# Antibody Fv mutants against a DUF4911 domain-containing protein

Target, a DUF4911 domain-containing protein from Candidatus Cloacimonadota: MDFEIISRTKLEGNSEELILKTEKNNLQLLGYVLETVEGMCNYTTVDKEETLLKVVYTLDFKNDVDQILQSLKENEG

Starting heavy (HC) and light (LC) chains, each numbered sequentially: VH: EVQLLESGGDLIQPGGSLRLSCAASGVTLGKYRMSWVRQAPGKGLEWVSIIKRRGRTYYADSVKGRFTISRDNSKNTLYLQMHSLRAEDTAVYYCARNDGYYTMDVWGKGTTVTVSS VL: DIVMTQSPSFLSASVGDRVTITCRASQGIYQGVAWYQQKPGKAPKLLIQAGSELHSGVPSRFSGSGSGTEFTLTISSLQPEDFATYYCQQYYRTPNTFGQGTKVEIK

The predicted pose of the binder on its target:
Amino acid sequence: MDFEIISRTKLEGNSEELILKTEKNNLQLLGYVLETVEGMCNYTTVDKEETLLKVVYTLDFKNDVDQILQSLKENEG
Amino acid sequence: EVQLLESGGDLIQPGGSLRLSCAASGVTLGKYRMSWVRQAPGKGLEWVSIIKRRGRTYYADSVKGRFTISRDNSKNTLYLQMHSLRAEDTAVYYCARNDGYYTMDVWGKGTTVTVSS
Amino acid sequence: DIVMTQSPSFLSASVGDRVTITCRASQGIYQGVAWYQQKPGKAPKLLIQAGSELHSGVPSRFSGSGSGTEFTLTISSLQPEDFATYYCQQYYRTPNTFGQGTKVEIK
Repeated sequence: MDFEIISRTKLEGNSEELILKTEKNNLQLLGYVLETVEGMCNYTTVDKEETLLKVVYTLDFKNDVDQILQSLKENEG
Repeated sequence: EVQLLESGGDLIQPGGSLRLSCAASGVTLGKYRMSWVRQAPGKGLEWVSIIKRRGRTYYADSVKGRFTISRDNSKNTLYLQMHSLRAEDTAVYYCARNDGYYTMDVWGKGTTVTVSS
Repeated sequence: DIVMTQSPSFLSASVGDRVTITCRASQGIYQGVAWYQQKPGKAPKLLIQAGSELHSGVPSRFSGSGSGTEFTLTISSLQPEDFATYYCQQYYRTPNTFGQGTKVEIK
């Protein structure tokens, strides 16, 4: 799955926010995958036209979220 | 270690055609987005084209309709097919691997294209 | 197209100086910016991605900051090997445009 990390921001409460930019045809699939792991992170579509997603997680889950994103990138042809 | 090696640069007359190649070693090209970037003599970097993992392509307006980016995964090679060459296409052409999340982390050494009468 | 404007175009500094280069985007791009170093006759080398993330193997004297439309590359203590031309690039939207470059020379 093609996506870029265009923002990584540390938030209060030992949390981190990512802004992901993807393609129109990937937006729904990326949302579905993140929804299946919602105990680790929350996601929000912040711009449908620019295909931007916001992902928020506590740093306790940073490695898990990074592994999910890496798996999505590596397993999409 | 990952290496990219461009070839096919030449001296050519305006209106001519040229095909650049970028051979990759130490990496499977099809797993990455791949870019062409050029640099005219004494000038800055100019983004030219990208091919995404699923084969979708994008071009700078200055080359759209004249250049075609492609790749051959069986040869692990990226191509830039150039047609209707102009003097302003004179540059060193670099191929680059885009990092999975970000931007161009591995660059080739470049190949020189000179377009003059 | 998103225009990236660098300043200054040329910079003269001494070894040990703190050097700051700025780049402005013509619209908001979050932190979708990278910085590259290029020495004469060589390919560009990635330094910074996502505005502030140091690429592997890049010395810690390099740092990036900013978001939205204004971004900076800082060299905390300039070294002899840092003489080069520096470029910013946005990768928020295709075409992924570069700034015009900043040449850094020793006094």

All structures and binding outcomes here were predicted computationally, not measured.

## Contacts around the target's first strand

The predicted verdict on HC Y58R + LC G32K was much weaker binding than the starting reference. HC Tyr58 had only grazed target Glu23, whereas LC Gly32 shared a backbone hydrogen bond with target Ile6. Lysine may have crowded that close approach, but the mutant could not be placed reliably.

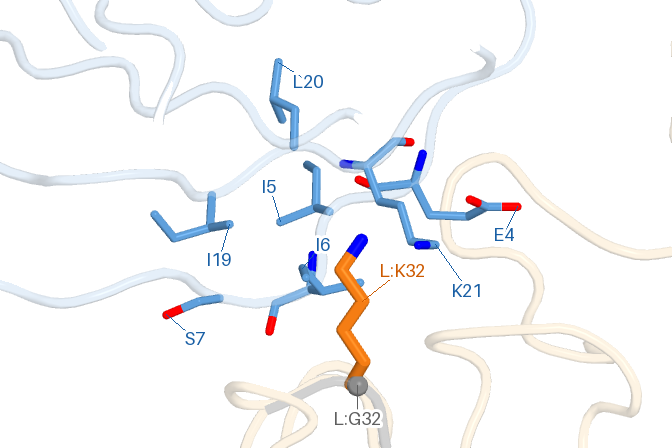
LC G32K overlaid on the earlier pose near target Ile6, with the old side chain gray, the new orange and target residues blue. In every panel, a dashed line is a polar contact in that particular model; a bond that most other predictions lack is treated as absent in the text.

Predicted affinity for LC Y30A + Y92F fell sharply, and no dependable complex emerged. Both tyrosines had covered target Ile6 and Leu52. Losing the CDR-L1 ring probably exposed this hydrophobic patch, although the lost CDR-L3 hydroxyl may also have mattered.

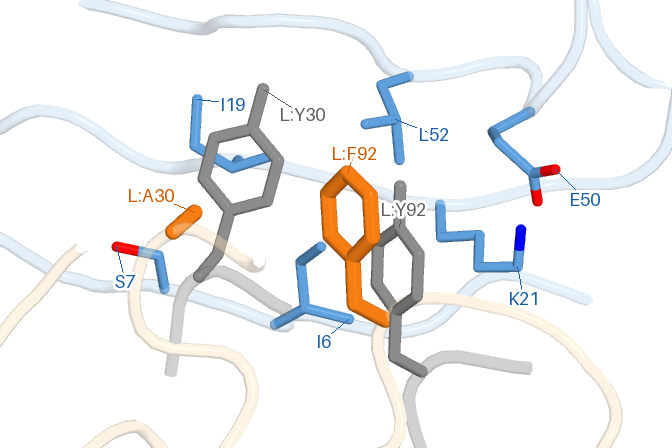
LC Y30A + Y92F near target Ile6, Ile19 and Leu52.

HC R56T + HC Y102N + LC Y91V left predicted binding about unchanged and was not kept. HC Thr56 lost a marginal contact with target Glu23, and HC position 102 switched from target Ile5 to Glu4. LC Val91 gave up the tyrosine's hydrogen bond to target Ile5, but HC Gly100 gained one there, possibly compensating.

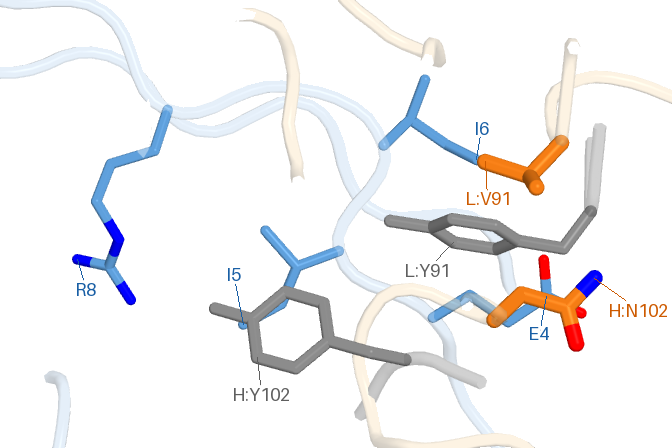
LC Y91V and HC Y102N near target Glu4, Ile5 and Ile6.

Modelled binding worsened with LC Y91L + Y92F. The mutations removed both hydroxyls from CDR-L3 tyrosines that had rested against target Ile6. With the binding geometry uncertain, the cause remained unresolved.

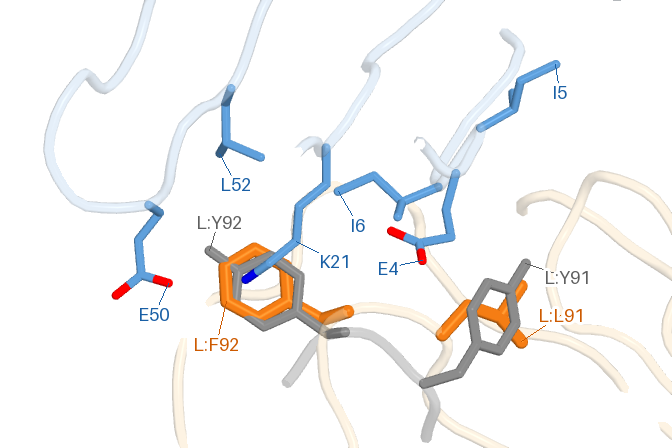
LC Y91L + Y92F near target Glu4, Ile6 and Lys21.

## Charged contacts and the CDR3 loops

Predicted affinity for HC R33Y + R53T was compromised, with no reliable placement. HC Arg33 had formed a salt bridge with target Glu4, and HC Arg53 a hydrogen bond to the target Lys73 backbone. The effects of replacing each could not be separated.

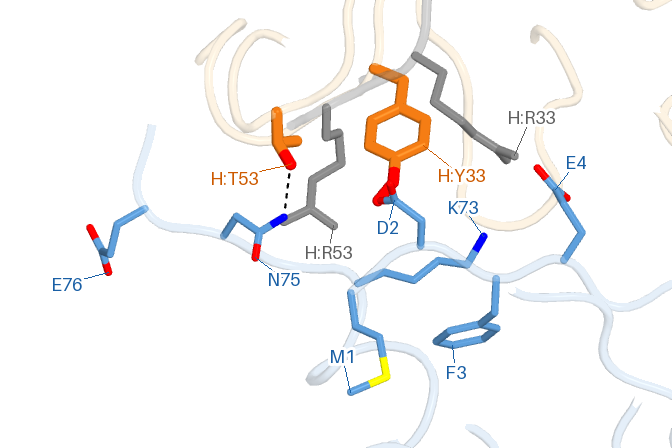
HC R33Y + R53T near target Asp2, Glu4 and Lys73.

HC R56A + LC R93Y also hurt predicted binding, leaving the complex ill-defined. HC Arg56 had scarcely reached target Glu23, so losing the salt bridge from LC Arg93 to target Glu50 seemed the likelier cause.

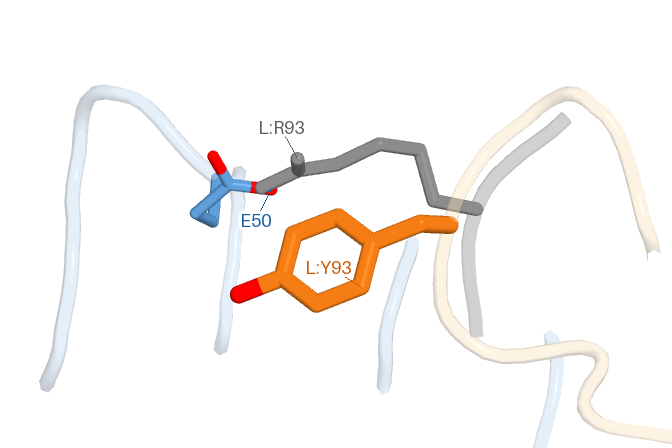
LC R93Y overlaid on the earlier pose beside target Glu50.

The computed verdict on HC G100R + LC Y92W was far poorer binding, without a trustworthy structure. Arginine put positive charge near target Lys73, while tryptophan enlarged a ring that had lain against target Ile6, Lys21 and Leu52. Repulsion or crowding was plausible.

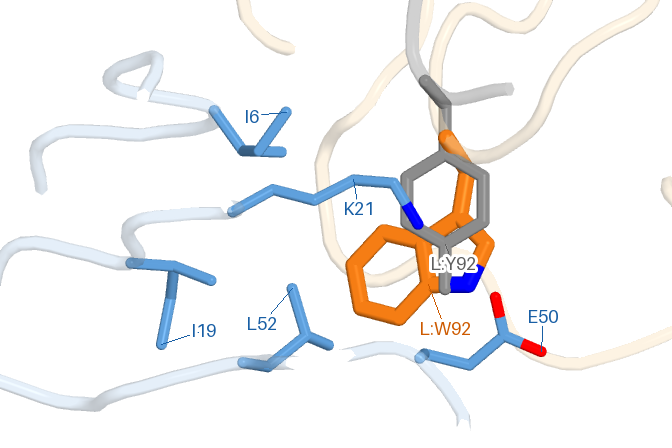
LC Y92W near target Ile6, Lys21 and Leu52.

Predicted affinity improved with HC R33Y + Y102N, which became the reference. HC Tyr33 replaced the salt bridge with hydrogen bonds to target Glu4 and the Phe3 backbone, while HC Asn102 moved its contact from target Ile5 to Glu4. HC Arg53 now paired with target Asp2. Since R33Y had fared poorly alongside R53T, its value apparently depended on context.

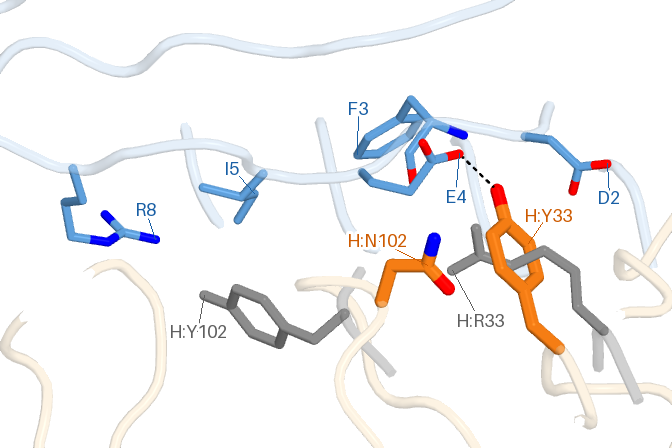
HC R33Y + Y102N near target Asp2, Phe3 and Glu4.

HC R54Y + Y101W made little difference to modelled binding and was set aside. HC Tyr54 traded a salt bridge with target Glu76 for hydrogen bonds to the Met1, Lys73 and Glu76 backbones. HC Trp101 covered more of the strand but lost a hydrogen bond to target Arg8, so gains and losses may have cancelled.

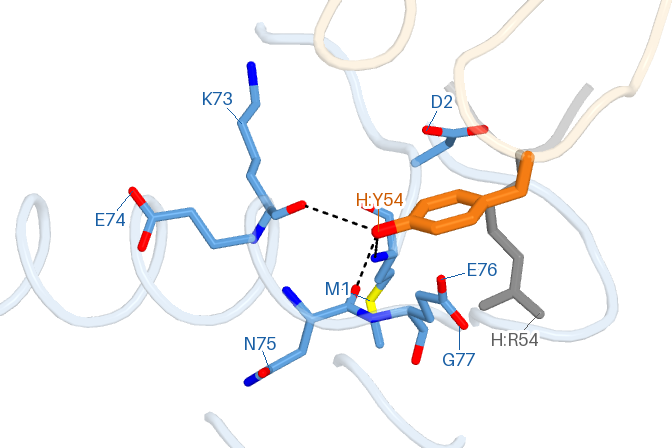
HC R54Y near target Met1, Lys73 and Glu76.

## The strand around Ile6 and Arg8

The predicted verdict on LC G32R + E53D was a large loss, with no credible bound arrangement. Arginine added bulk beside target Ile6, and the shorter aspartate may have strained the salt bridge that LC Glu53 had made with target Arg8.

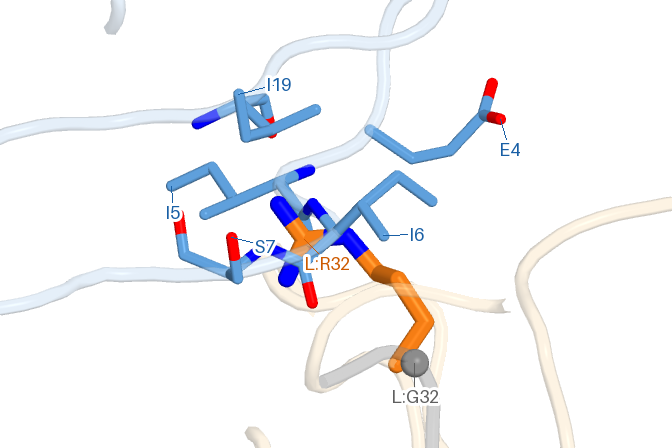
LC G32R overlaid on the earlier pose near target Ile6 and Ser7.

Computed affinity for HC Y33W + HC Y101R + LC Y91A dropped steeply, and placement was uncertain. The mutant removed tyrosines that had hydrogen-bonded to target Phe3, Glu4 and Arg8 and contacted Ile6. HC Arg101 may also have repelled target Arg8.

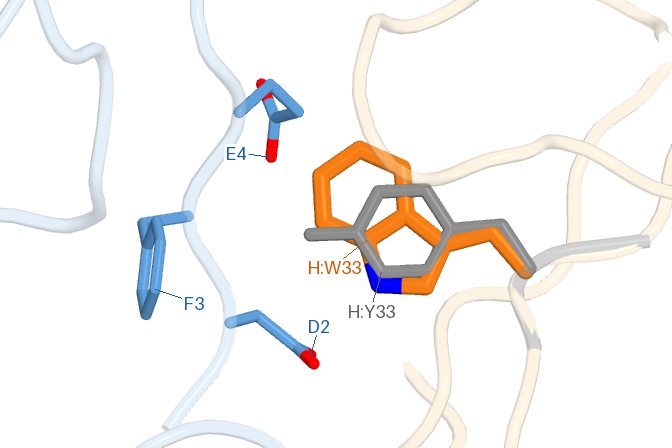
HC Y33W overlaid on the earlier pose near target Asp2, Phe3 and Glu4.

HC M104A + LC Y91V helped predicted binding and was carried forward. HC position 104 had no lasting target contact before or after, and LC Val91 touched target Ile6 less than tyrosine had. HC Lys52 gained contacts with target Asp2 and Glu23, suggesting an indirect adjustment; the mutated residues' own contacts did not explain the gain.

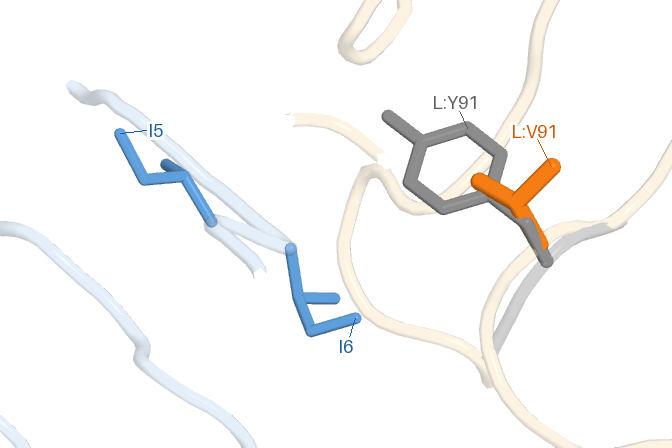
LC Y91V near target Ile5 and Ile6.

Modelled binding was much worse for HC K52F + LC Y30K + LC Y92Q, which yielded no dependable complex. Phenylalanine could not replace the salt bridges from HC Lys52 to target Glu4 and Glu23. The polar LC replacements were probably poor partners for target Ile19 and Leu52.

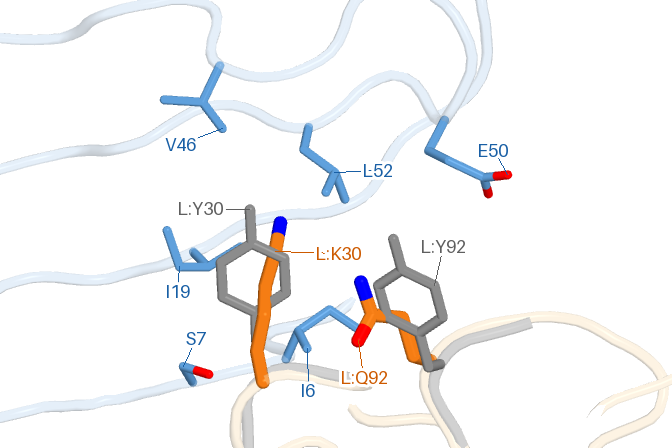
LC Y30K + Y92Q overlaid on the earlier pose near target Ile19 and Leu52.

## The chain termini and Lys73

Predicted affinity rose with HC R53S + HC G100D + LC E53I, the next reference. HC Asp100 kept the backbone hydrogen bond to target Ile5 and added a salt bridge to Lys73. That pairing may have outweighed the salt bridges lost as HC Ser53 withdrew from target Asp2 and LC Ile53 made only nonpolar contact with Arg8.

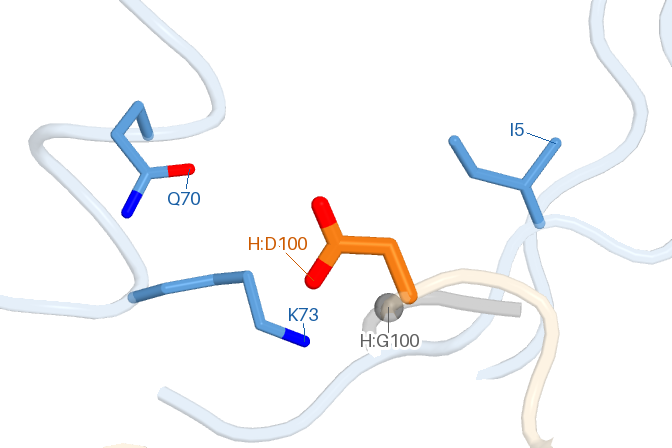
HC G100D near target Ile5, Gln70 and Lys73.

HC S53R + R54Y improved predicted binding further and was retained. Restored HC Arg53 recovered its salt bridge with target Asp2, despite lying near the like-charged Lys73. HC Tyr54 extended the arginine's contacts to target Met1 and the Glu76 backbone, spanning both ends of the chain. Either mutation could have contributed.

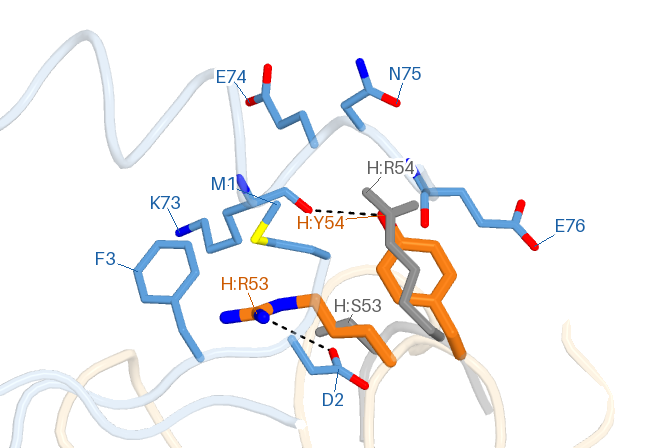
HC S53R + R54Y near target Met1, Asp2, Lys73 and Glu76.

The computed verdict on HC Y33R + LC G32S was markedly weaker binding. HC Arg33 formed a salt bridge with target Asp2 but lost the hydrogen bond to Glu4, and HC Arg56 lost its pairing with target Glu23. LC Ser32, like glycine, only brushed target Ile6. These shifts did not clearly account for so large a drop.

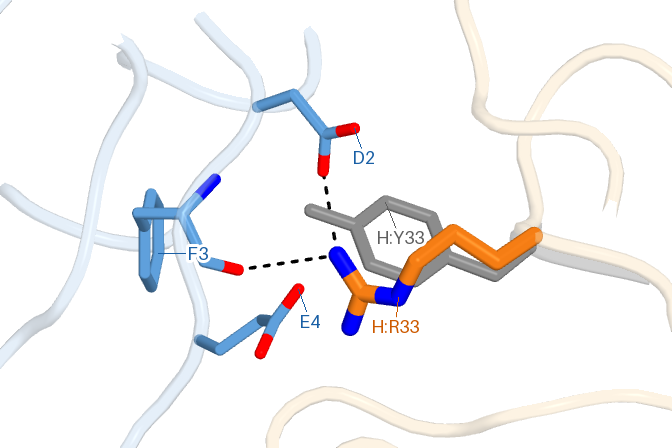
HC Y33R near target Asp2, Phe3 and Glu4.

Predicted affinity for HC D100G + LC Y92F was reduced. HC Gly100 preserved the backbone bond to target Ile5 but forfeited the Lys73 salt bridge, a plausible cause. LC Phe92 added contacts with target Ile6 and Glu50, although no mutant carrying it had fared well.

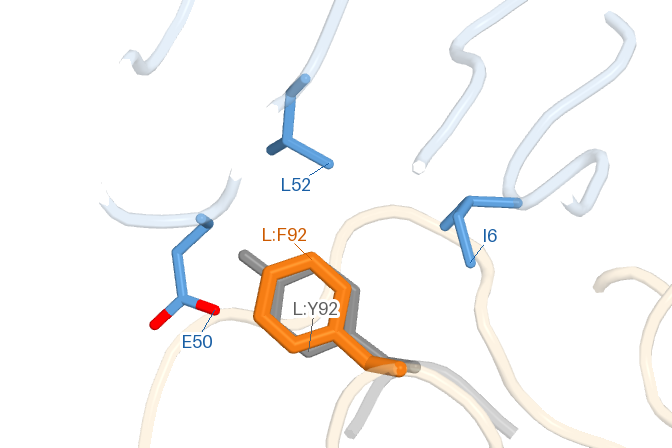
LC Y92F near target Ile6, Glu50 and Leu52.

## The resulting interface

The best design carried HC R33Y + R54Y + G100D + Y102N + M104A and LC E53I + Y91V. Its predicted binding far exceeded that of the start, and its interface was modelled with confidence.

Final sequences: VH: EVQLLESGGDLIQPGGSLRLSCAASGVTLGKYYMSWVRQAPGKGLEWVSIIKRYGRTYYADSVKGRFTISRDNSKNTLYLQMHSLRAEDTAVYYCARNDDYNTADVWGKGTTVTVSS VL: DIVMTQSPSFLSASVGDRVTITCRASQGIYQGVAWYQQKPGKAPKLLIQAGSILHSGVPSRFSGSGSGTEFTLTISSLQPEDFATYYCQQVYRTPNTFGQGTKVEIK

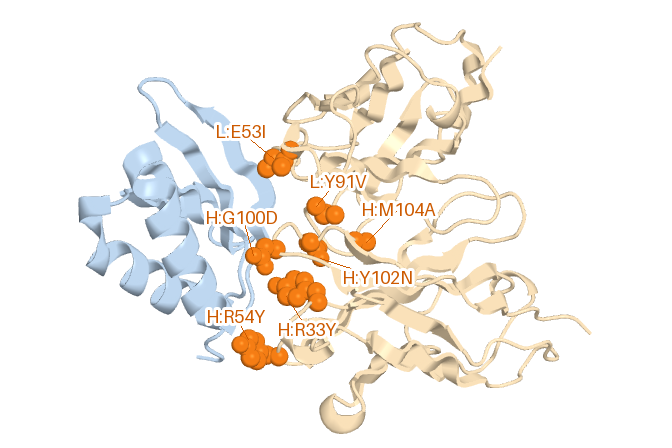
The final complex, with the target pale blue, the binder pale orange and side chains differing from the start as orange spheres.

The predictions favored hydrogen bonding along the target's first strand: HC Tyr33 at Phe3 and Glu4, the HC Asp100 backbone at Ile5, HC Tyr101 at Arg8, and LC Gln31 at Ser7 to Thr9. They also favored complementary charges, with HC Asp100 facing target Lys73 and HC Lys52, HC Arg53, HC Arg56 and LC Arg93 facing target Glu4, Asp2, Glu23 and Glu50, respectively. Tyrosines suited the target's termini (HC 54) and its Ile19 and Leu52 patch (LC 30 and 92), while the smaller HC Asn102 and LC Val91 sufficed beside the strand.

The predictions disfavored any tested side chain in place of LC Gly32, replacement of LC Tyr30 or Tyr92, and arginine at HC 100 or 101, near the target's own positive charges. Because every mutant combined mutations, these position-specific preferences remained inferences.